Student: ZapA, a bacterial cell division protein, offers greasy helix surfaces beside a strand edge with exposed backbone groups. How can a binder cover the nonpolar side chains while satisfying the polar groups nearby?

The target is: MGKQITVEIFGNKYTLDTDRDINEATRIAGYVDAKMREMREKFPYTSPISLAILAALNIADDLYTLQKKIEELEEML

The starting minibinder is: SPLRIASIRIEEEEDGDRVTVRVFARREGAPEPVMVIAVFDRDDPNAEQIKALALVIAIVAALVDPSPSTITITPNDS

Folding the sequences together gives this model.
């Protein structure tokens, strides 16, 4: 049986029900909201699906950058 | 190892005026996907936004912890 919370994403309220750790799910929702808002700000007349693709690409770029930084730290050991 | 999404699958089902969208996102190296389910009214003015959110949430959830899990999102009526 899952846990249920209310979150606000993109100015609208949603009920979120999940079997994941609820604190993690809340952080994911907040992160997604922030990325989608950032892309909407940069591309204000873009469809929601296109904003999702842009957000996903931005997230992938952040992860690649983070992976490169981790590799640098591991090399220092 | 790099954090990559190996596959995304999207299923949509309508039952009367109710739409259910399931997004399955599997991280490379994981045997099973994370699933995000969005349930909303066909005529919801935010229908496309809700589908977009489900997609991005599925991708992020799979990258954070690829273990099989489900997140269901439904818009609040008020």
């Amino acid at each position: 049986m899952g846990k249920q919370i209310t979150v606000e994403i993109f100015g609208n309220k949603y009920t979120l029900d999940t079997d994941r750790d609820i604190n993690e799910a809340t952080r994911i929702a907040g992160y997604v909201d922030a990325k989608m808002r950032e892309m909407r700000e940069k591309f204000p007349y873009t469809s929601p699906i296109s904003l999702a693709i842009l957000a996903a690409l931005n997230i992938a770029d952040d992860l690649y950058t983070l992976q490169k930084k981790i590799e640098e730290l591991e090399e220092m050991l | 190892s790099p954090l990559r999404i190996a596959s995304i699958r999207i299923e949509e089902e309508e039952d009367g005026d109710r739409v259910t969208v399931r997004v399955f996102a599997r991280r490379e190296g994981a045997p099973e996907p994370v699933m995000v389910i969005a349930v909303f009214d066909r005529d919801d003015p935010n229908a496309e936004q809700i589908k977009a959110l489900a997609l991005v949430i599925a991708i992020v959830a799979a990258l954070v912890d690829p273990s099989p899990s489900t997140i269901t999102i439904t818009p609040n009526d008020s």

Tutor: This one lays a helix against the nonpolar surface and pairs a strand with that edge. All structures and binding effects here are computed, not measured. Each mutant is compared with the parent, the best design so far, and replacements are always in the binder.

Student: What does A52M+D65Y+P75V do? A52 sits against target P48 and I49, D65 makes a backbone hydrogen bond with target R20, and P75 touches target Y14.

Tutor: It is predicted to weaken binding greatly. No reliable complex emerges, so new contacts are unknown. Methionine may crowd alanine's spot, but any of the three could be responsible.

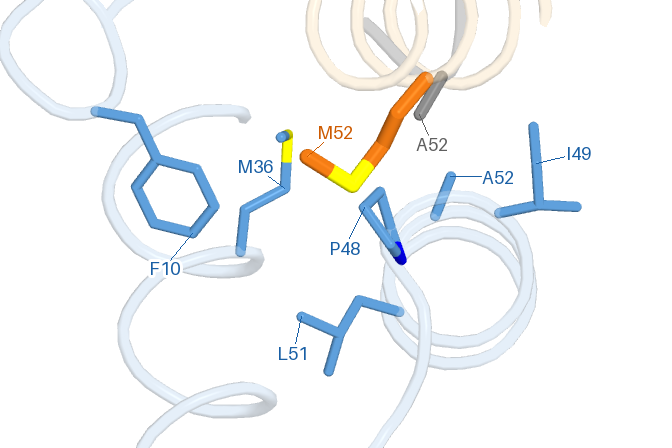
A52M near target M36, P48 and I49, with the old side chain gray, the new one orange and target residues blue. In every panel, a dashed line is a polar contact in that particular model; the text goes by what most predictions agree on, which may be fewer bonds.

Student: And L3F+N46F+A52E? Loop residue L3 touches target L63, N46 grazes target N12, and A52 meets target P48 and I49.

Tutor: This is expected to hurt badly. F3 shifts to target Q67, and E52 trades its old partners for target A52. Both larger residues tried at 52 appear in poor mutants, suggesting limited room.

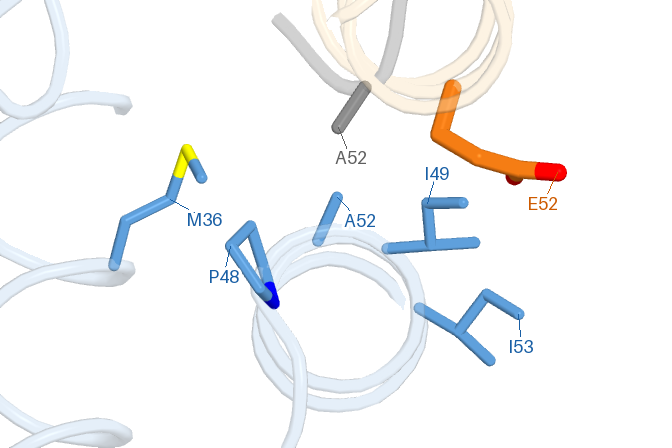
A52E near target P48, I49 and A52.

Student: What about L53Q+A61I+L63S? In the helix, L53 nestles among target I9, Y14 and M36, A61 has a backbone hydrogen bond with target R20, and L63 meets target L63.

Tutor: Binding is predicted to weaken sharply, with no dependable arrangement to inspect. Making two nonpolar contacts polar is a plausible cause.

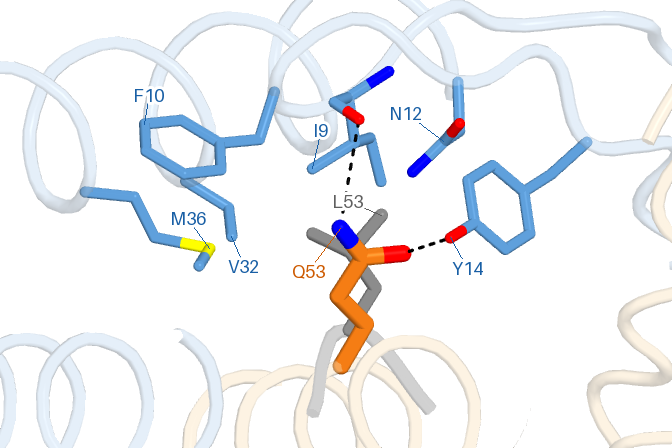
L53Q near target I9, Y14 and M36.

Student: Consider E48L+Q49Y+I73T. E48 touches target P48, Q49 touches target F10 and P48, and I73 brushes target T15 and L16.

Tutor: Together they are predicted to impair binding severely. The binder's placement becomes uncertain, leaving the cause unexplained.

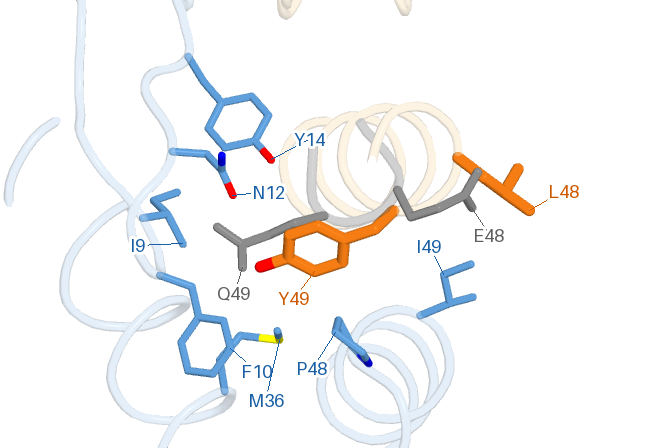
Q49Y and E48L near target F10, P48 and I49.

Student: How does I50S+S69K+T74L fare? I50 leans on target Y14, S69 hydrogen-bonds to target R20, and T74 pairs its backbone with target T15.

Tutor: It is expected to hurt greatly, and yields no trustworthy complex. Serine may leave the tyrosine uncovered, while lysine could repel the arginine.

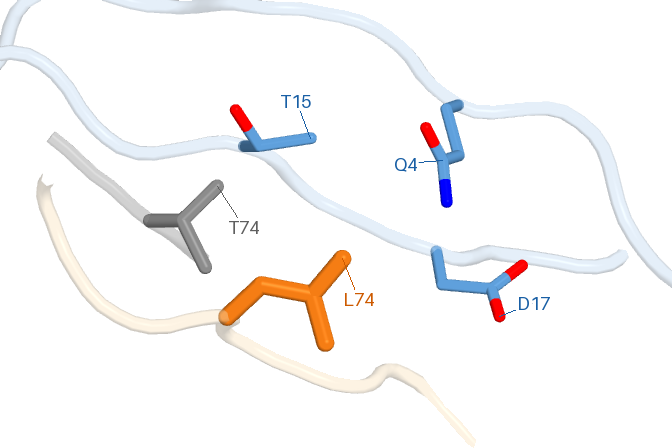
T74L near target T15 and D17.

Student: Take A61F+D65E+N76S. A61 and D65 make backbone hydrogen bonds with target R20, while N76 bonds to target K13 and T15.

Tutor: The mutant is predicted to weaken binding substantially. S76 keeps its bonds, E65 gains a salt bridge with target R20, and F61 reaches target A25 and I28. Yet binder L53, I57 and V60 each lose a contact, so the ring may wedge the helix away.

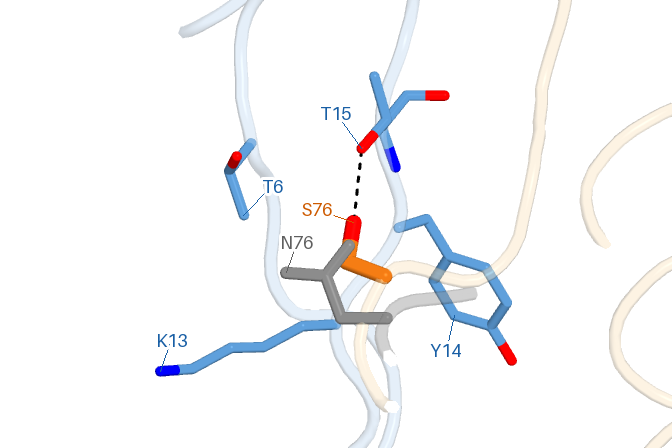
N76S near target K13, Y14 and T15.

Student: What of Q49V+S69R? Q49 rests on target F10 and P48, and S69 bonds to target R20.

Tutor: It is predicted to impair binding heavily, with no credible placement. Another positive charge beside target R20 is suspect, though valine's poor fit to helices could also matter.

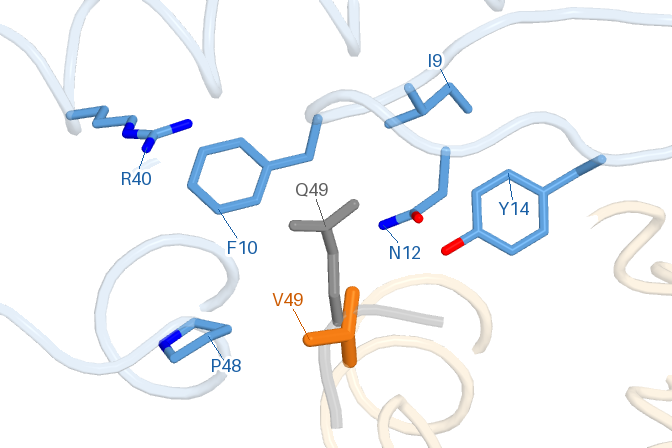
Q49V near target F10 and P48.

Student: And V34T+V56T+I59S? V56 contacts target V32 and A52, while V34 only skims target R20 and I59 target A56.

Tutor: These are expected to hurt. T56 hydrogen-bonds to the backbone of target A52, but S59 has no lasting contact. Hydroxyls probably shed water at a cost that this nonpolar surface repays poorly.

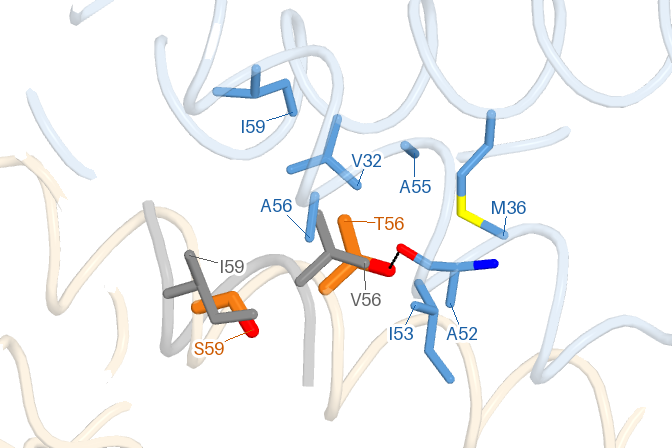
V56T and I59S near target V32, A52 and A56.

Student: What happens with Q49L+L53V? Q49 lies against target F10 and P48, and L53 against target I9, Y14 and M36.

Tutor: The pair is predicted to improve binding and becomes the parent. Both keep their partners, and binder I73 gains target Y14. Smaller valine may seat the helix better, although the two effects cannot be separated.

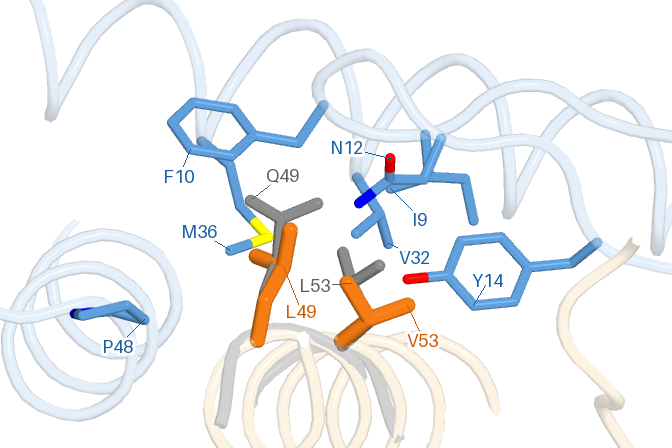
Q49L and L53V near target I9, F10, Y14, M36 and P48.

Student: How about L3K+E48R? L3 now contacts target L63 and Q67, and E48 just reaches target P48.

Tutor: Binding is predicted to weaken. K3 and R48 hardly engage the target, and binder A52 loses target P48. Thinner nonpolar contact may explain it.

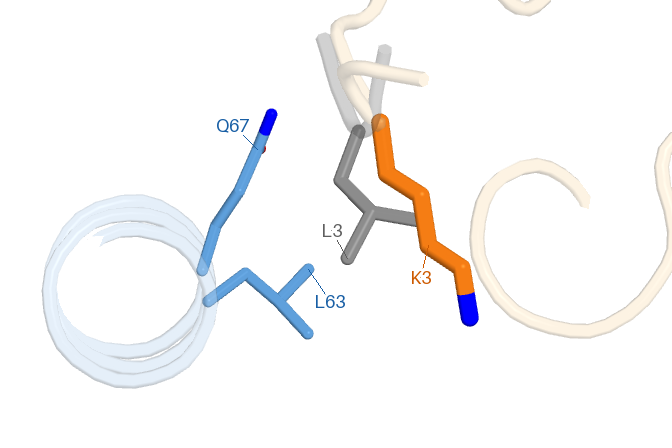
L3K near target L63 and Q67.

Student: What does V34L+I73L do? V34 grazes target R20, and I73 lies on target Y14 and L16.

Tutor: It is predicted to leave binding about unchanged, so the parent stays. Both leucines keep the old partners, as suits such conservative swaps.

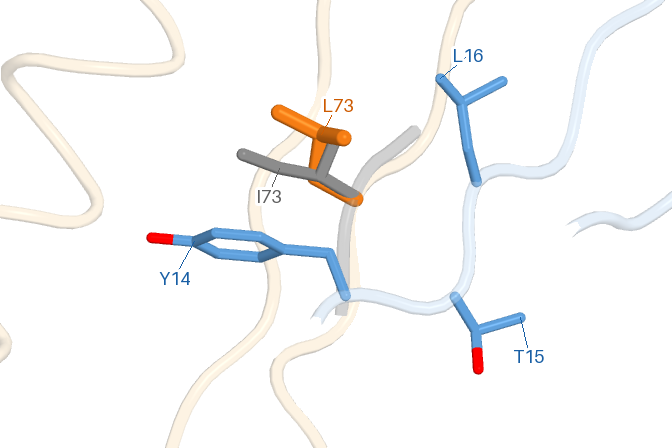
I73L near target Y14 and L16.

Student: And N46T+V64W? N46 brushes target N12, and V64 touches target E24.

Tutor: They are expected neither to help nor to hurt, and are not kept. T46 hydrogen-bonds to target N12, and W64 spreads over target E24, R27 and I28. Extra contact at the rim apparently adds little.

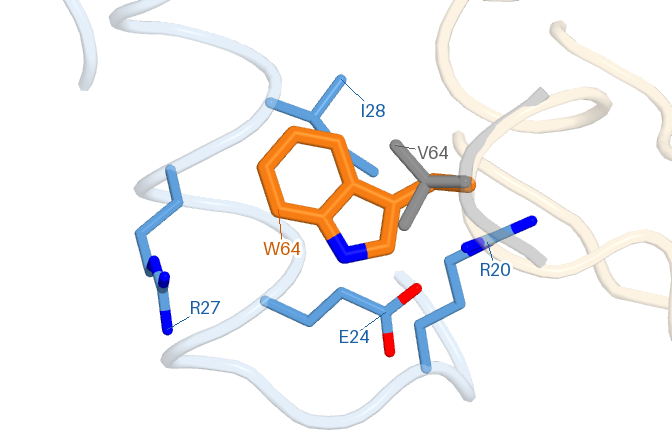
V64W near target E24, R27 and I28.

Student: Consider V60G+I71Q+N76V. V60 meets target I28, Y31, V32 and I59, I71 covers target L16, T18 and R20, and N76 bonds to target K13 and T15.

Tutor: This is predicted to impair binding greatly. Q71 adds a hydrogen bond to target T18, but V76 loses those to target T15, and G60 gives up nearly all contact. Glycine likely leaves a cavity and loosens the helix.

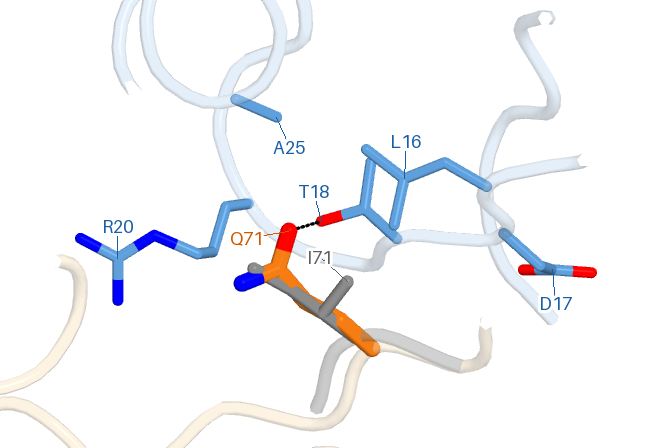
I71Q near target L16, T18 and R20.

Student: What about L49E+V56A+V64I? L49 touches target F10 and P48, V56 target V32, A52 and A55, and V64 target E24.

Tutor: Predicted binding holds roughly level, and the parent stands. E49 hydrogen-bonds to target N12, A56 loses target A55, and I64 moves to target I28. Gains and losses may cancel.

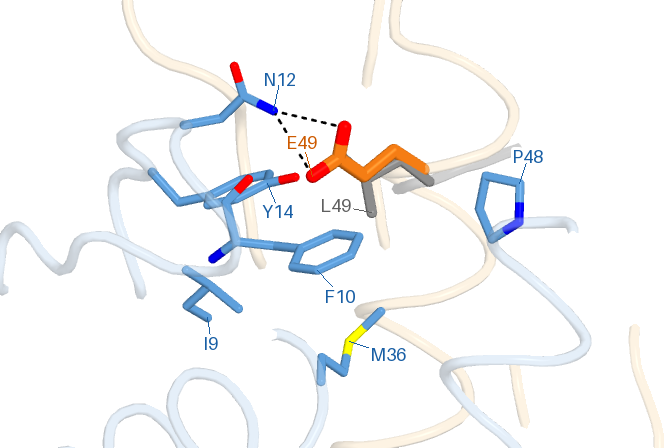
L49E near target F10, N12 and P48.

Student: Take V53L+I59V+S69G. V53 sits among target I9, Y14 and M36, I59 skims target A56, and S69 bonds to target R20.

Tutor: The combination is expected to hurt. G69 drops its hydrogen bond, L53 misses target M36, and binder A52 leaves target P48 and I49. That fits valine seating the helix better, without isolating it.

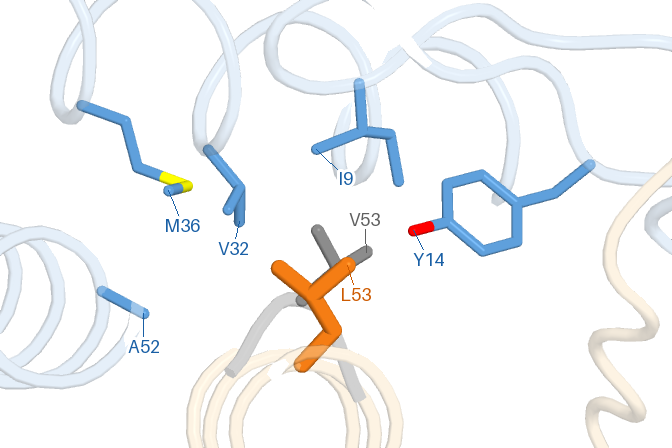
V53L near target I9, Y14 and M36.

Student: And L3E+L49E+N76D? L3 contacts target L63 and Q67, L49 target F10 and P48, and N76 target K13, Y14 and T15.

Tutor: Little change in binding is predicted, so none is retained. D76 preserves the hydrogen bonds, and E49 adds one to target N12, perhaps offsetting E3's fainter contacts.

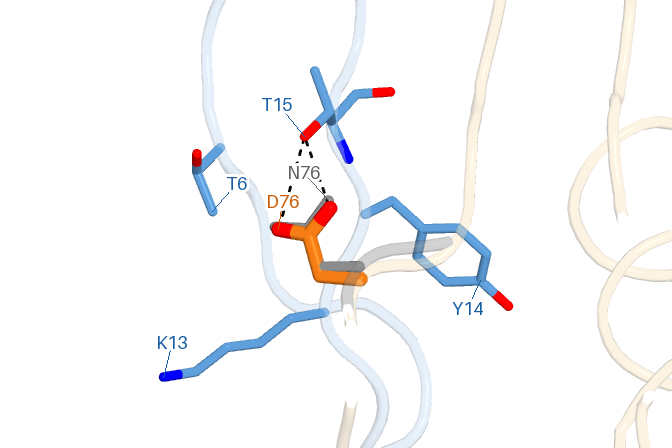
N76D near target K13, Y14 and T15.

Student: What of L3I+L49E+K51I? L3 contacts target L63 and Q67, L49 target F10 and P48, and K51 has no regular partner.

Tutor: This is predicted to strengthen binding and becomes the parent. I3 holds target L63, E49 bonds to target N12, and both I51 and binder E48 reach target I49. Since L49E also appears in two neutral mutants, covering target I49 may be the difference, though no replacement is isolated.

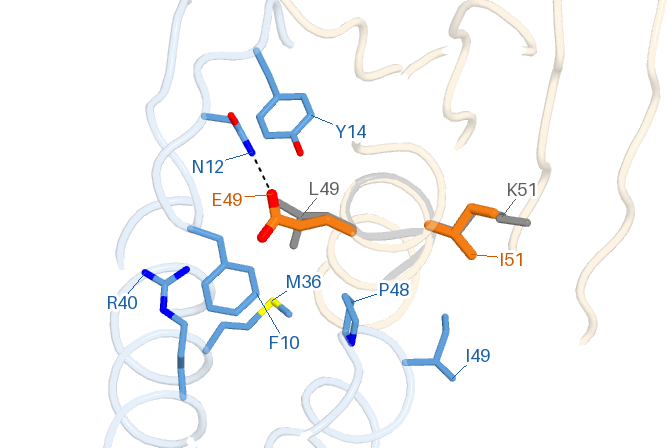
L49E and K51I near target F10, N12, P48 and I49.

Student: How does I50V+A61E fare? I50 touches target Y14, and A61 has its backbone bond with target R20.

Tutor: It is expected to hurt severely. V50 keeps its partner and E61 forms a salt bridge with target R20, but binder V64, T70 and I71 lose contacts. Every larger residue tried at 61 accompanies a large predicted loss, suggesting crowding.

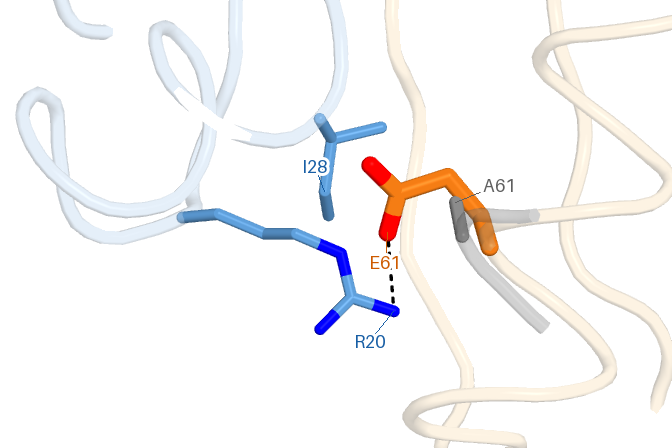
A61E near target R20 and I28.

Student: And I3P+V60A? I3 touches target L63, and V60 target I28, Y31 and V32.

Tutor: They are predicted to weaken binding. Both new residues make only glancing contact, although binder P2 picks up target L63. Like glycine, alanine seems too small at 60.

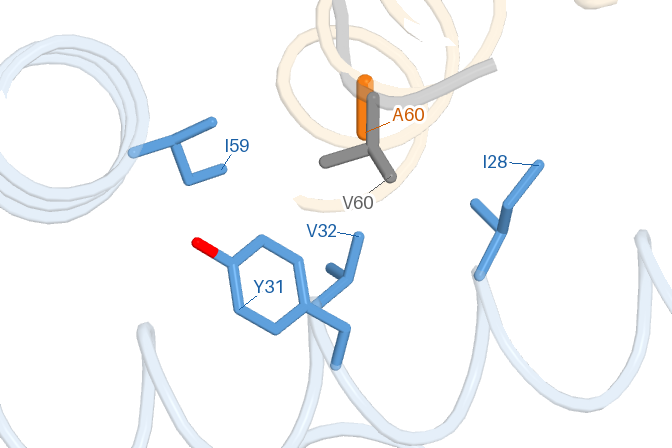
V60A near target I28, Y31 and V32.

Student: Which design comes out best?

Tutor: The one carrying L3I+Q49E+K51I+L53V, which is predicted to improve binding greatly over the start.

Its sequence is: SPIRIASIRIEEEEDGDRVTVRVFARREGAPEPVMVIAVFDRDDPNAEEIIAVALVIAIVAALVDPSPSTITITPNDS

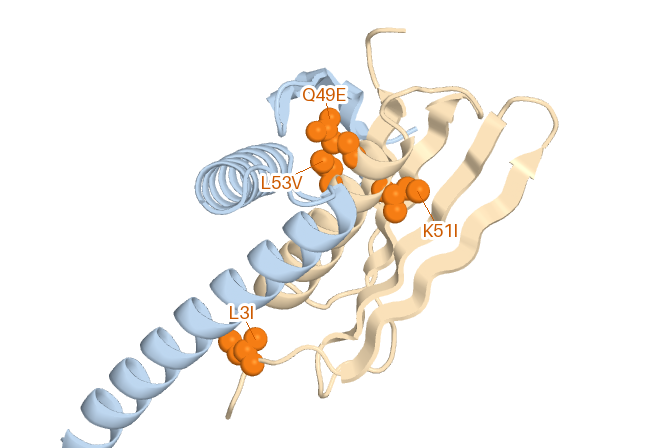
The final complex, with the target pale blue, the binder pale orange and side chains that differ from the start as orange spheres.

Student: So what does this target want?

Tutor: The predictions favor a close-fitting nonpolar helix face: binder V53 among target I9, Y14 and M36, V60 against target I28, Y31 and V32, and I50 and I51 on target Y14 and I49. Binder 52 and 61 appear to need small side chains, while 49 accepts leucine or a glutamate that reaches target N12. Along the strand, they favor backbone pairing with target K13, T15 and D17, asparagine or aspartate at 76, and serine at 69 beside target R20.

They argue against bulk at 52 or 61, shrinking 60, polar residues at 53 or 56, and positive charge at 69. Because replacements come in groups, each preference is an inference, but added hydrogen bonds or salt bridges do not seem to make up for disturbed packing.